Mutations in a minibinder against a Priestia immunoglobulin-like domain-containing protein

The target was an immunoglobulin-like domain-containing protein from Priestia, possibly a single domain of it.

Target sequence: MNTDGGTITLSAVSKKYDKTQFGFFVIQNNSTHTLTIPYENTADHLKDGKWYEVMLNGLEFPDKNVTLKPGKSFKQDIATPNYKVGKYRFVQHFKDENGKEYVLAAPFEIVWPSLKNVLGQFD

Starting binder: GKIIPPFALEIDYKKLKGYSDEEAEEIAKEGIEIAVEIIQEHNIEEPETFEKKGFKFEIEKTKNENGETVYKVTIEPLN

In silico complex, binder last:
Amino acid sequence: MNTDGGTITLSAVSKKYDKTQFGFFVIQNNSTHTLTIPYENTADHLKDGKWYEVMLNGLEFPDKNVTLKPGKSFKQDIATPNYKVGKYRFVQHFKDENGKEYVLAAPFEIVWPSLKNVLGQFD
Amino acid sequence: GKIIPPFALEIDYKKLKGYSDEEAEEIAKEGIEIAVEIIQEHNIEEPETFEKKGFKFEIEKTKNENGETVYKVTIEPLN
């Protein structure tokens, strides 16, 4: 995403995670702005060409923010076992020091673990 | 979804020995989903055995090198 002071990006560390792994996402602040990023985030599931928000029952986020200064990055984890196999996008809302709002998304996929190497251990 | 605390799974597939690769894969998929249900429904602090939906599970809460939660799960179909 381009701003008047540089770029801000959100990316998945990997395009695919198996259902047993942690998922990781990074926000890179290559702008002159200081960002306020809430711990709260969401993901959307891709189904039939449309995005639907994934809601995990009973989930609460801390009412906390991260301050991300120019040139810094912020990495978040997700628990992929809580998601069904499928295509998703990680969605993060945040603000800059002027109160301007931003929304970034990064696509990722959750797949079943490959059993080929593990099942070979039975031989 | 809720990220705090995130967790991962470490699956032990030893009880799937003797199934074809295709059968073991389908059994493992079903077992993983049921194991997640068990983990979400229980506060697992000590190694524990569960029976659910035609499977037996041994589940142990551990932590990796970064202090992140990993559940070790053995999946056994009951036939």

Every structure and binding effect described here was predicted by computation, not measured.

The first design made Lys17→Gln in the starting binder, the initial template, at a loop residue that lay against target Phe122. The modelled interface was essentially as good as before, and the mutation was dropped. Gln17 found no lasting partner, suggesting that the lysine's contact was dispensable.

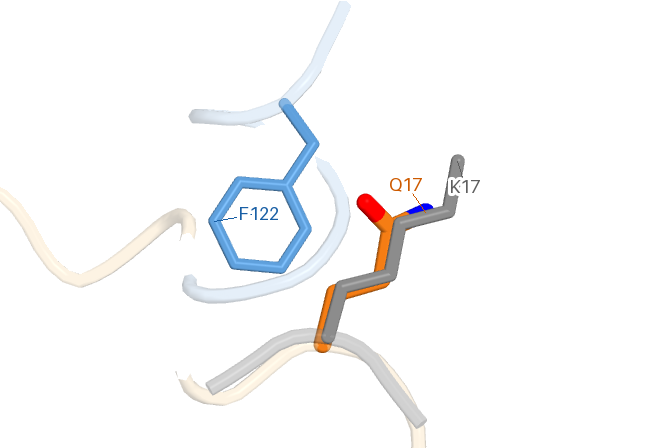
Lys17→Gln near target Phe122, with the old side chain gray, the new one orange and the target blue. Each close-up shows one of several predicted models, with close polar atoms joined by dashes; some don't hold up in repeat predictions, and the text doesn't count them.

In Ile4→Thr + Ala8→Glu + Lys29→Glu, the isoleucine had lacked a stable contact, the alanine had rested on target Gln21 and Phe22, and the lysine on target Trp112. The design was far inferior by the score. No reliable bound arrangement emerged, so contacts could not show which mutation was responsible.

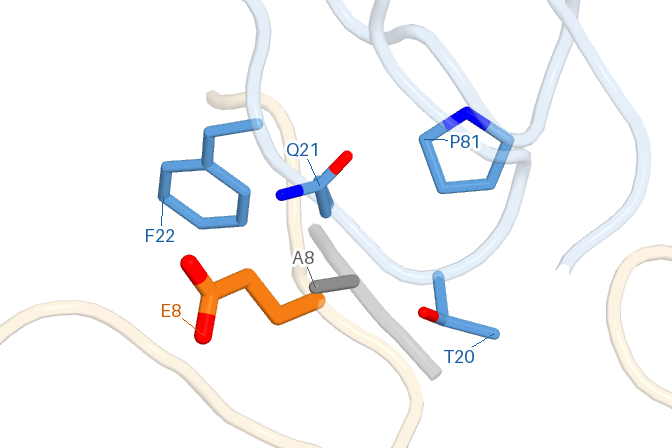
Ala8→Glu with target Thr20, Gln21, Phe22 and Pro81.

Thr69→Ile altered a residue on the binder's fourth strand that only grazed target Phe22. Predicted binding stayed about level, and the template was kept. Isoleucine grazed the same ring, probably too distantly for its greater hydrophobicity to count.

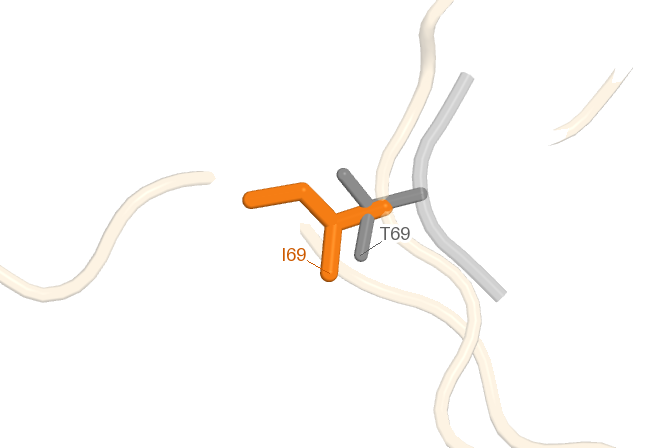
Thr69→Ile, with no target residue near enough to draw.

Ile3→Lys changed a residue in the binder's N-terminal loop that had no consistent partner. The modelled interface improved, and this became the template. Lys3 only brushed target Gly58 and Glu60, but binder Ile4 gained backbone hydrogen bonds to both, while binder Pro6 loosened from target Phe22, Asp77 and Ala79. A positive charge near the glutamate may have drawn the loop into this backbone pairing.

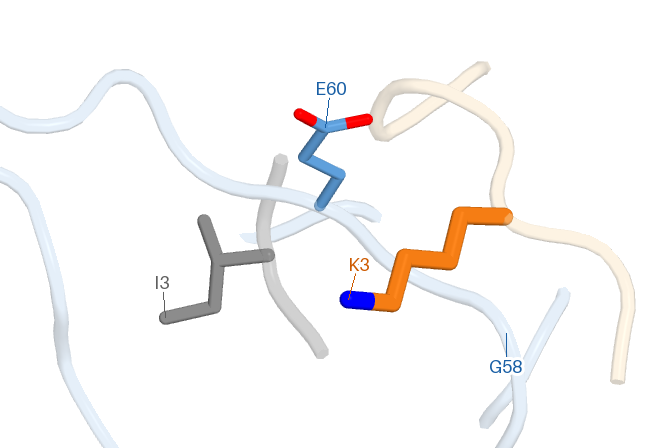
Ile3→Lys beside target Gly58 and Glu60, with the old binder overlaid on the new pose.

Glu68→Ile replaced a fourth-strand residue that leaned on target Phe22, close to the like charge of target Asp77. The design was comparable by the score and was not adopted. Ile68 kept the ring contact; elsewhere, binder Lys3 gained a salt bridge to target Glu60 as binder Ile4 lost its bond there. Removing the repulsion was apparently not enough.

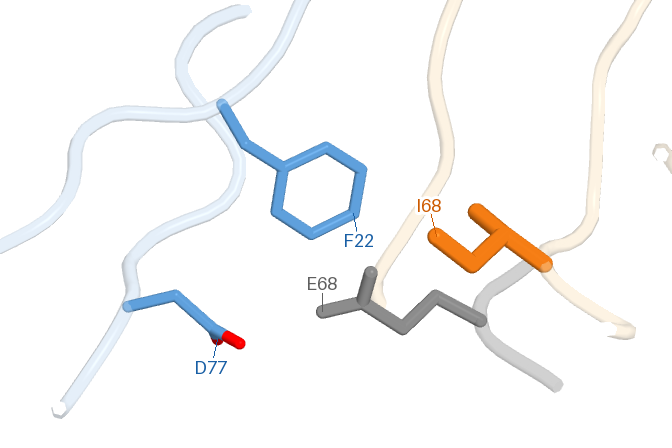
Glu68→Ile with target Phe22 and Asp77.

Pro6→Phe + Phe7→Lys + Ala24→Ser came next. Binder Phe7 had sat on target Pro81 and Asn82, while the proline lightly touched the target around Phe22 and Phe61, and the alanine around Leu115 and Leu119. The design was predicted to bind more weakly. The binder shifted: Phe6 took over the Pro81 site, Lys7 bonded to the target's Phe22 backbone and formed a salt bridge with its Asp77, and Ser24 met target Leu119. These gains seemingly did not repay contacts lost by binder Ile4, Ala8 and Leu9.

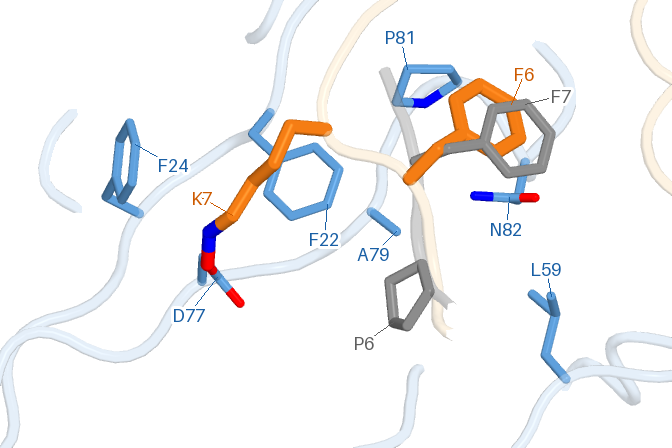
Pro6→Phe + Phe7→Lys among target residues including Phe22, Asp77, Pro81 and Asn82.

Ile4→Thr + Phe7→Ser + Ile32→Ala replaced three hydrophobic residues, which had respectively paired with target Gly58 and Glu60, covered target Pro81 and Asn82, and pressed on target Trp112 and Pro113. The modelled interface deteriorated sharply. The binder could no longer be placed with confidence, plausibly because several nonpolar anchors went at once.

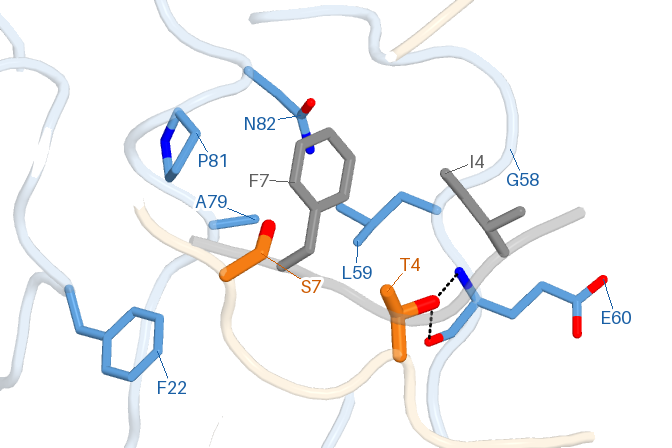
Ile4→Thr + Phe7→Ser near target Gly58, Leu59, Glu60, Pro81 and Asn82.

Gln40→Tyr, on the binder's first helix, exchanged a residue hydrogen-bonded to target Asn82. By the score, it was inferior to the template. Tyrosine kept that bond and added packing against target Asn57 and Asn82, so the contacts did not explain the loss; a rigid ring may suit this polar spot poorly.

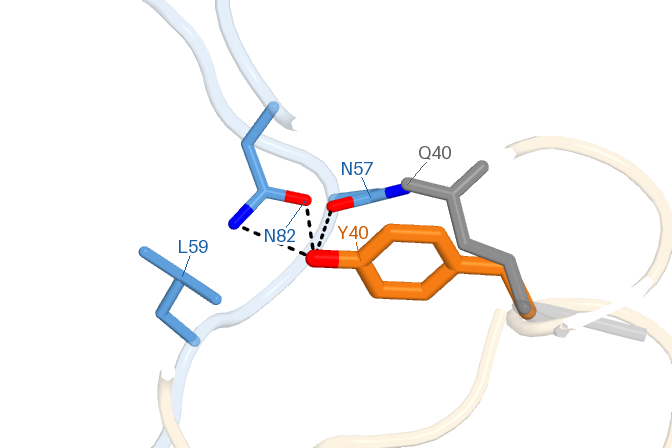
Gln40→Tyr with target Asn57, Leu59 and Asn82.

Ile4→Val shortened the loop residue whose backbone bonded to target Gly58 and Glu60. Predicted binding hardly moved, and isoleucine stayed. Valine made both bonds, as might be expected of a similar branched side chain in a main-chain interaction.

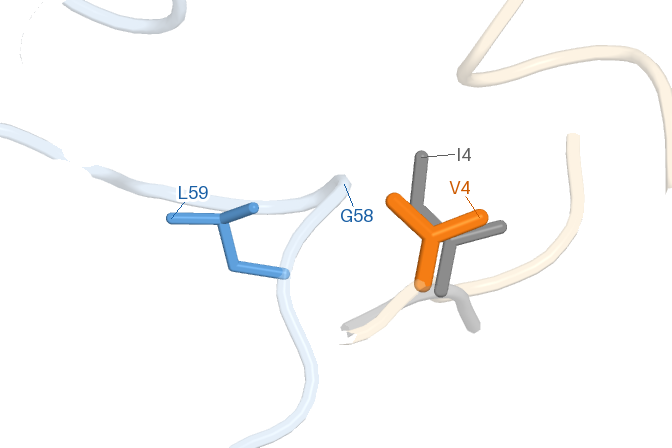
Ile4→Val beside target Gly58 and Leu59.

Glu68→Gln returned to the acid lying on target Phe22 near target Asp77. This design was predicted to bind more tightly and became the template, with Lys3 retained. Gln68 held the ring contact and hydrogen-bonded to Asp77. Since isoleucine had also removed the charge, without benefit, the gain probably came from the amide donating a bond to the carboxylate.

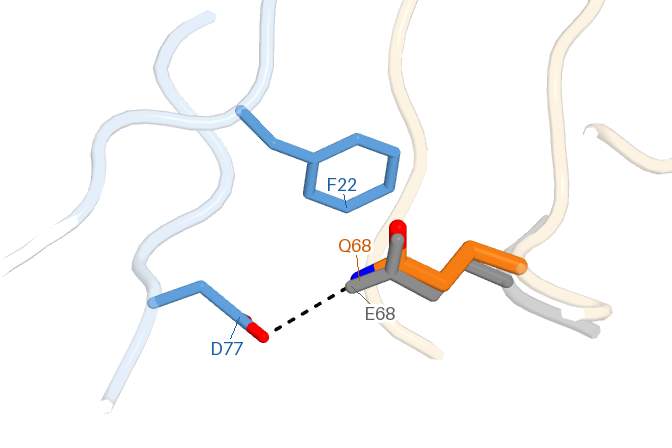
Glu68→Gln with target Phe22 and Asp77.

Before Ile4→Thr + Ala24→Met + Lys29→Trp, the isoleucine had bonded to the backbone of target Gly58, the alanine had skimmed target Leu115 and Leu119, and the lysine had lain on target Trp112. Predicted binding became much weaker. Thr4 bonded to target Gly58 and Glu60, Met24 had no stable partner, and Trp29 kept the tryptophan contact while bonding to the backbone of target Pro113. Binder Tyr13 lost target Val118, which hardly explained so large a drop. Thr4 had now appeared in three steep declines, but never alone.

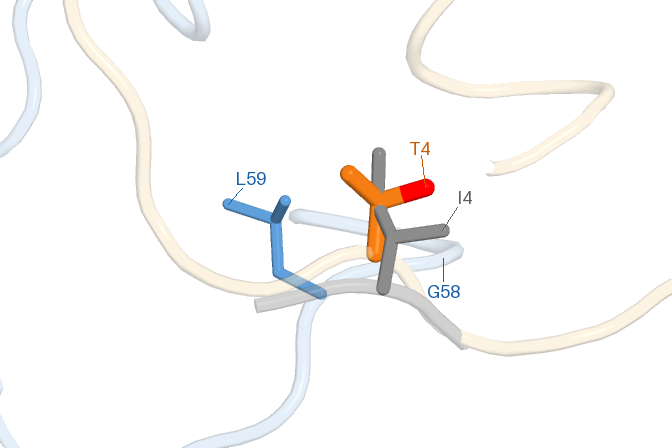
Ile4→Thr beside target Gly58 and Leu59.

Ala8→Ile + Ile11→Val + Asp21→Asn changed the alanine against target Gln21 and Phe22, along with two residues in faint contact with target Thr20 and Leu119, respectively. The modelled interface deteriorated. Ile8 kept the same partners, the other two remained marginal, and binder Tyr13 lost target Leu115. Crowding at position 8 was one possible cause.

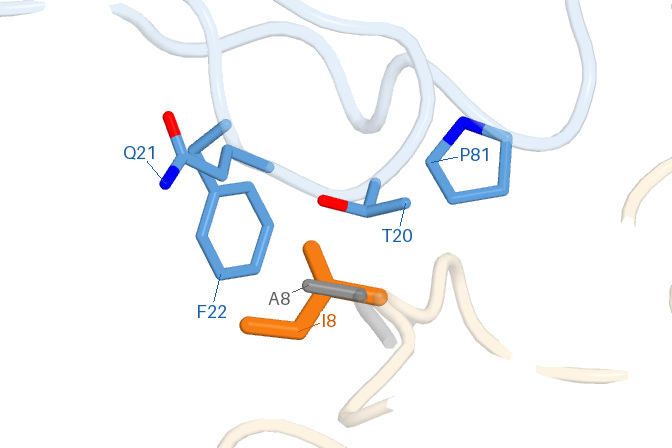
Ala8→Ile with target Thr20, Gln21, Phe22 and Pro81.

Ile32→Val trimmed a first-helix residue spanning target Trp112 and Pro113. The result was inferior by the score. Valine reached only the tryptophan, and a new salt bridge from binder Glu33 to target Lys19 did not compensate. Isoleucine's extra carbon probably helped fill this nonpolar patch.

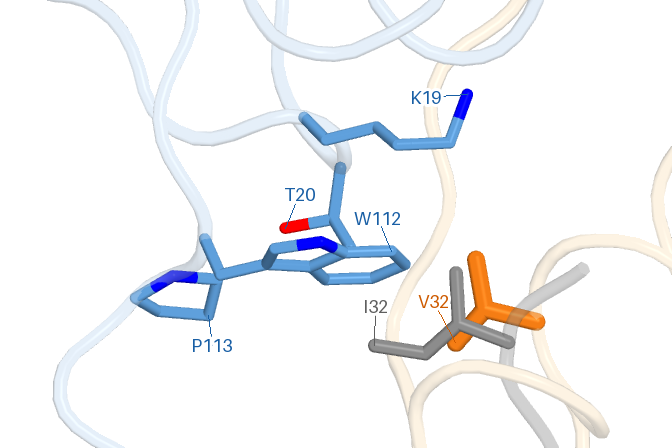
Ile32→Val with target Lys19, Thr20, Trp112 and Pro113.

Asp21→Glu lengthened a first-helix residue that scarcely reached target Leu119. Binding was predicted to be much the same, so the template stood. Glu21 lay against target Lys116 and bonded to its backbone, but such a peripheral bond may gain little over bonding to water.

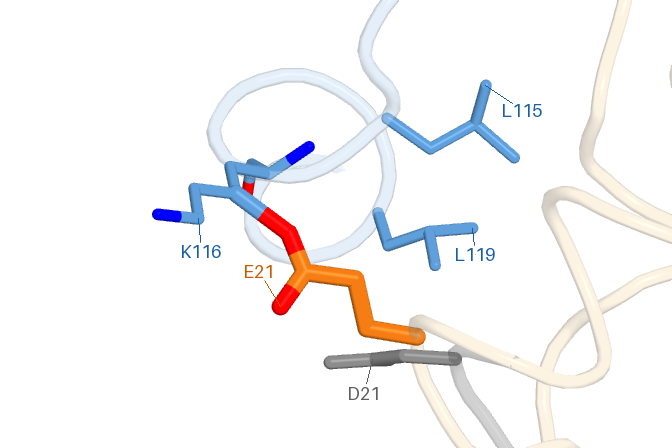
Asp21→Glu near target Leu115, Lys116 and Leu119.

Gln40→Asn shortened the amide that bonded to target Asn82. It was on a par with the template by the score and was not kept. Asparagine preserved the bond, suggesting some tolerance for length among polar side chains here.

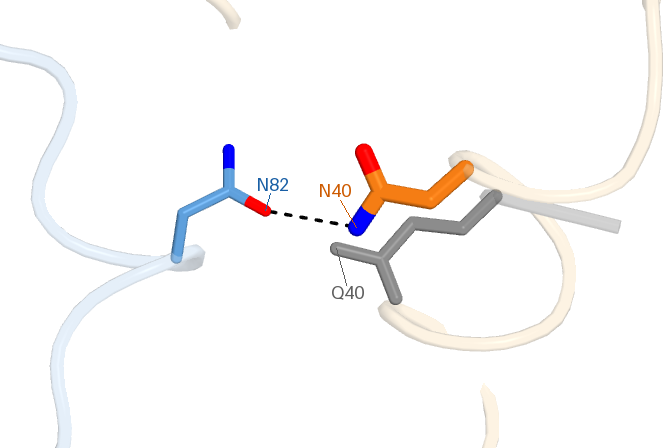
Gln40→Asn beside target Asn82.

Ala8→Met changed only the first-strand alanine resting on target Gln21 and Phe22. The modelled interface deteriorated greatly. Methionine touched the same residues, so the contacts gave no explanation. Together with the designs carrying glutamate or isoleucine here, it suggested that this strand sits too close to the target for a large side chain.

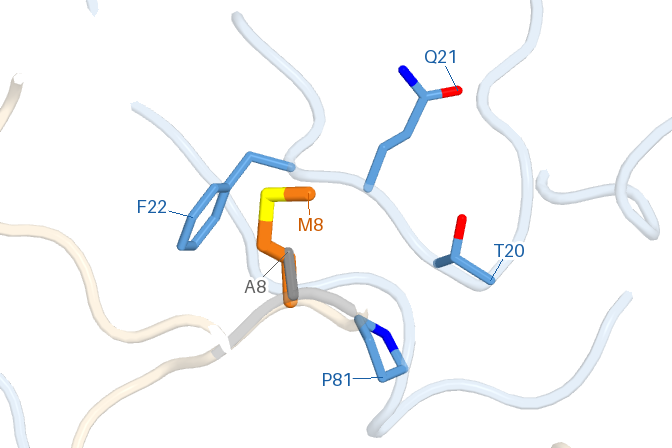
Ala8→Met with target Thr20, Gln21, Phe22 and Pro81.

In Tyr13→Ile + Ala28→Ile + Gln40→Lys, the first-strand tyrosine had covered target Leu115 and Val118, the helical alanine had just reached target Leu115, and the glutamine had bonded to target Asn82. The design was superior by the score and became the template. Ile13 packed against Val118 and paired with its backbone, Ile28 met both Leu115 and Val118, and Lys40 kept the Asn82 bond while adding one to the backbone of target Asn57. The isoleucines may have fitted the aliphatic patch better, and lysine's reach may have helped, but no mutation could be credited individually.

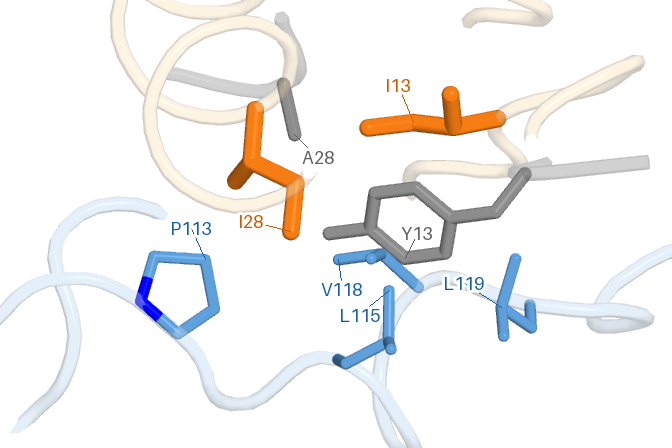
Tyr13→Ile + Ala28→Ile with target Pro113, Leu115, Val118 and Leu119.

That design was the best overall and was predicted to bind far more tightly than the start. It carried Ile3→Lys + Tyr13→Ile + Ala28→Ile + Gln40→Lys + Glu68→Gln.

Final binder: GKKIPPFALEIDIKKLKGYSDEEAEEIIKEGIEIAVEIIKEHNIEEPETFEKKGFKFEIEKTKNENGQTVYKVTIEPLN

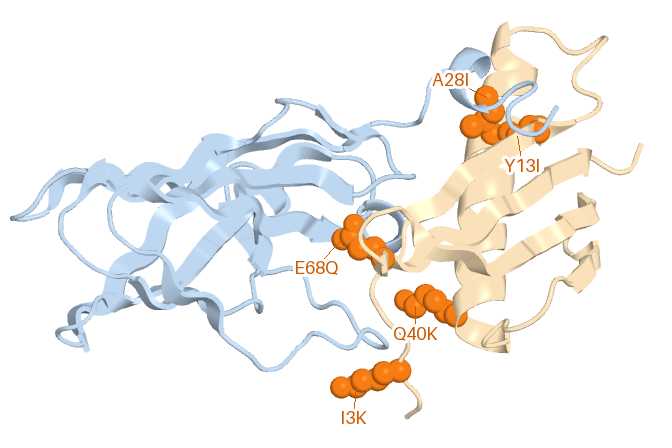
The final complex, with the target pale blue, the binder pale orange and the mutated side chains as orange spheres.

The predictions favored backbone pairing from binder Ile4 to target Gly58 and Glu60, binder Leu9 to target Thr20, and binder Ile13 to target Val118. Nonpolar packing surrounded these bonds: binder Phe7 on target Leu59 and Pro81, a small Ala8 against target Gln21 and Phe22, and Ile32 across target Trp112 and Pro113. Isoleucines at binder positions 13 and 28, tested only together with Lys40, covered the target's Leu115 and Val118 patch. Among polar binder residues, the predictions favored lysine at 3 near target Glu60, a neutral amide at 68 facing target Asp77, and a nonaromatic hydrogen-bond donor at 40 for target Asn82. They disfavored bulk at 8, a shorter side chain at 32 and tyrosine at 40. On the weaker evidence of combined mutations, they also argued against threonine at 4 and against replacing binder Phe7 or Lys29.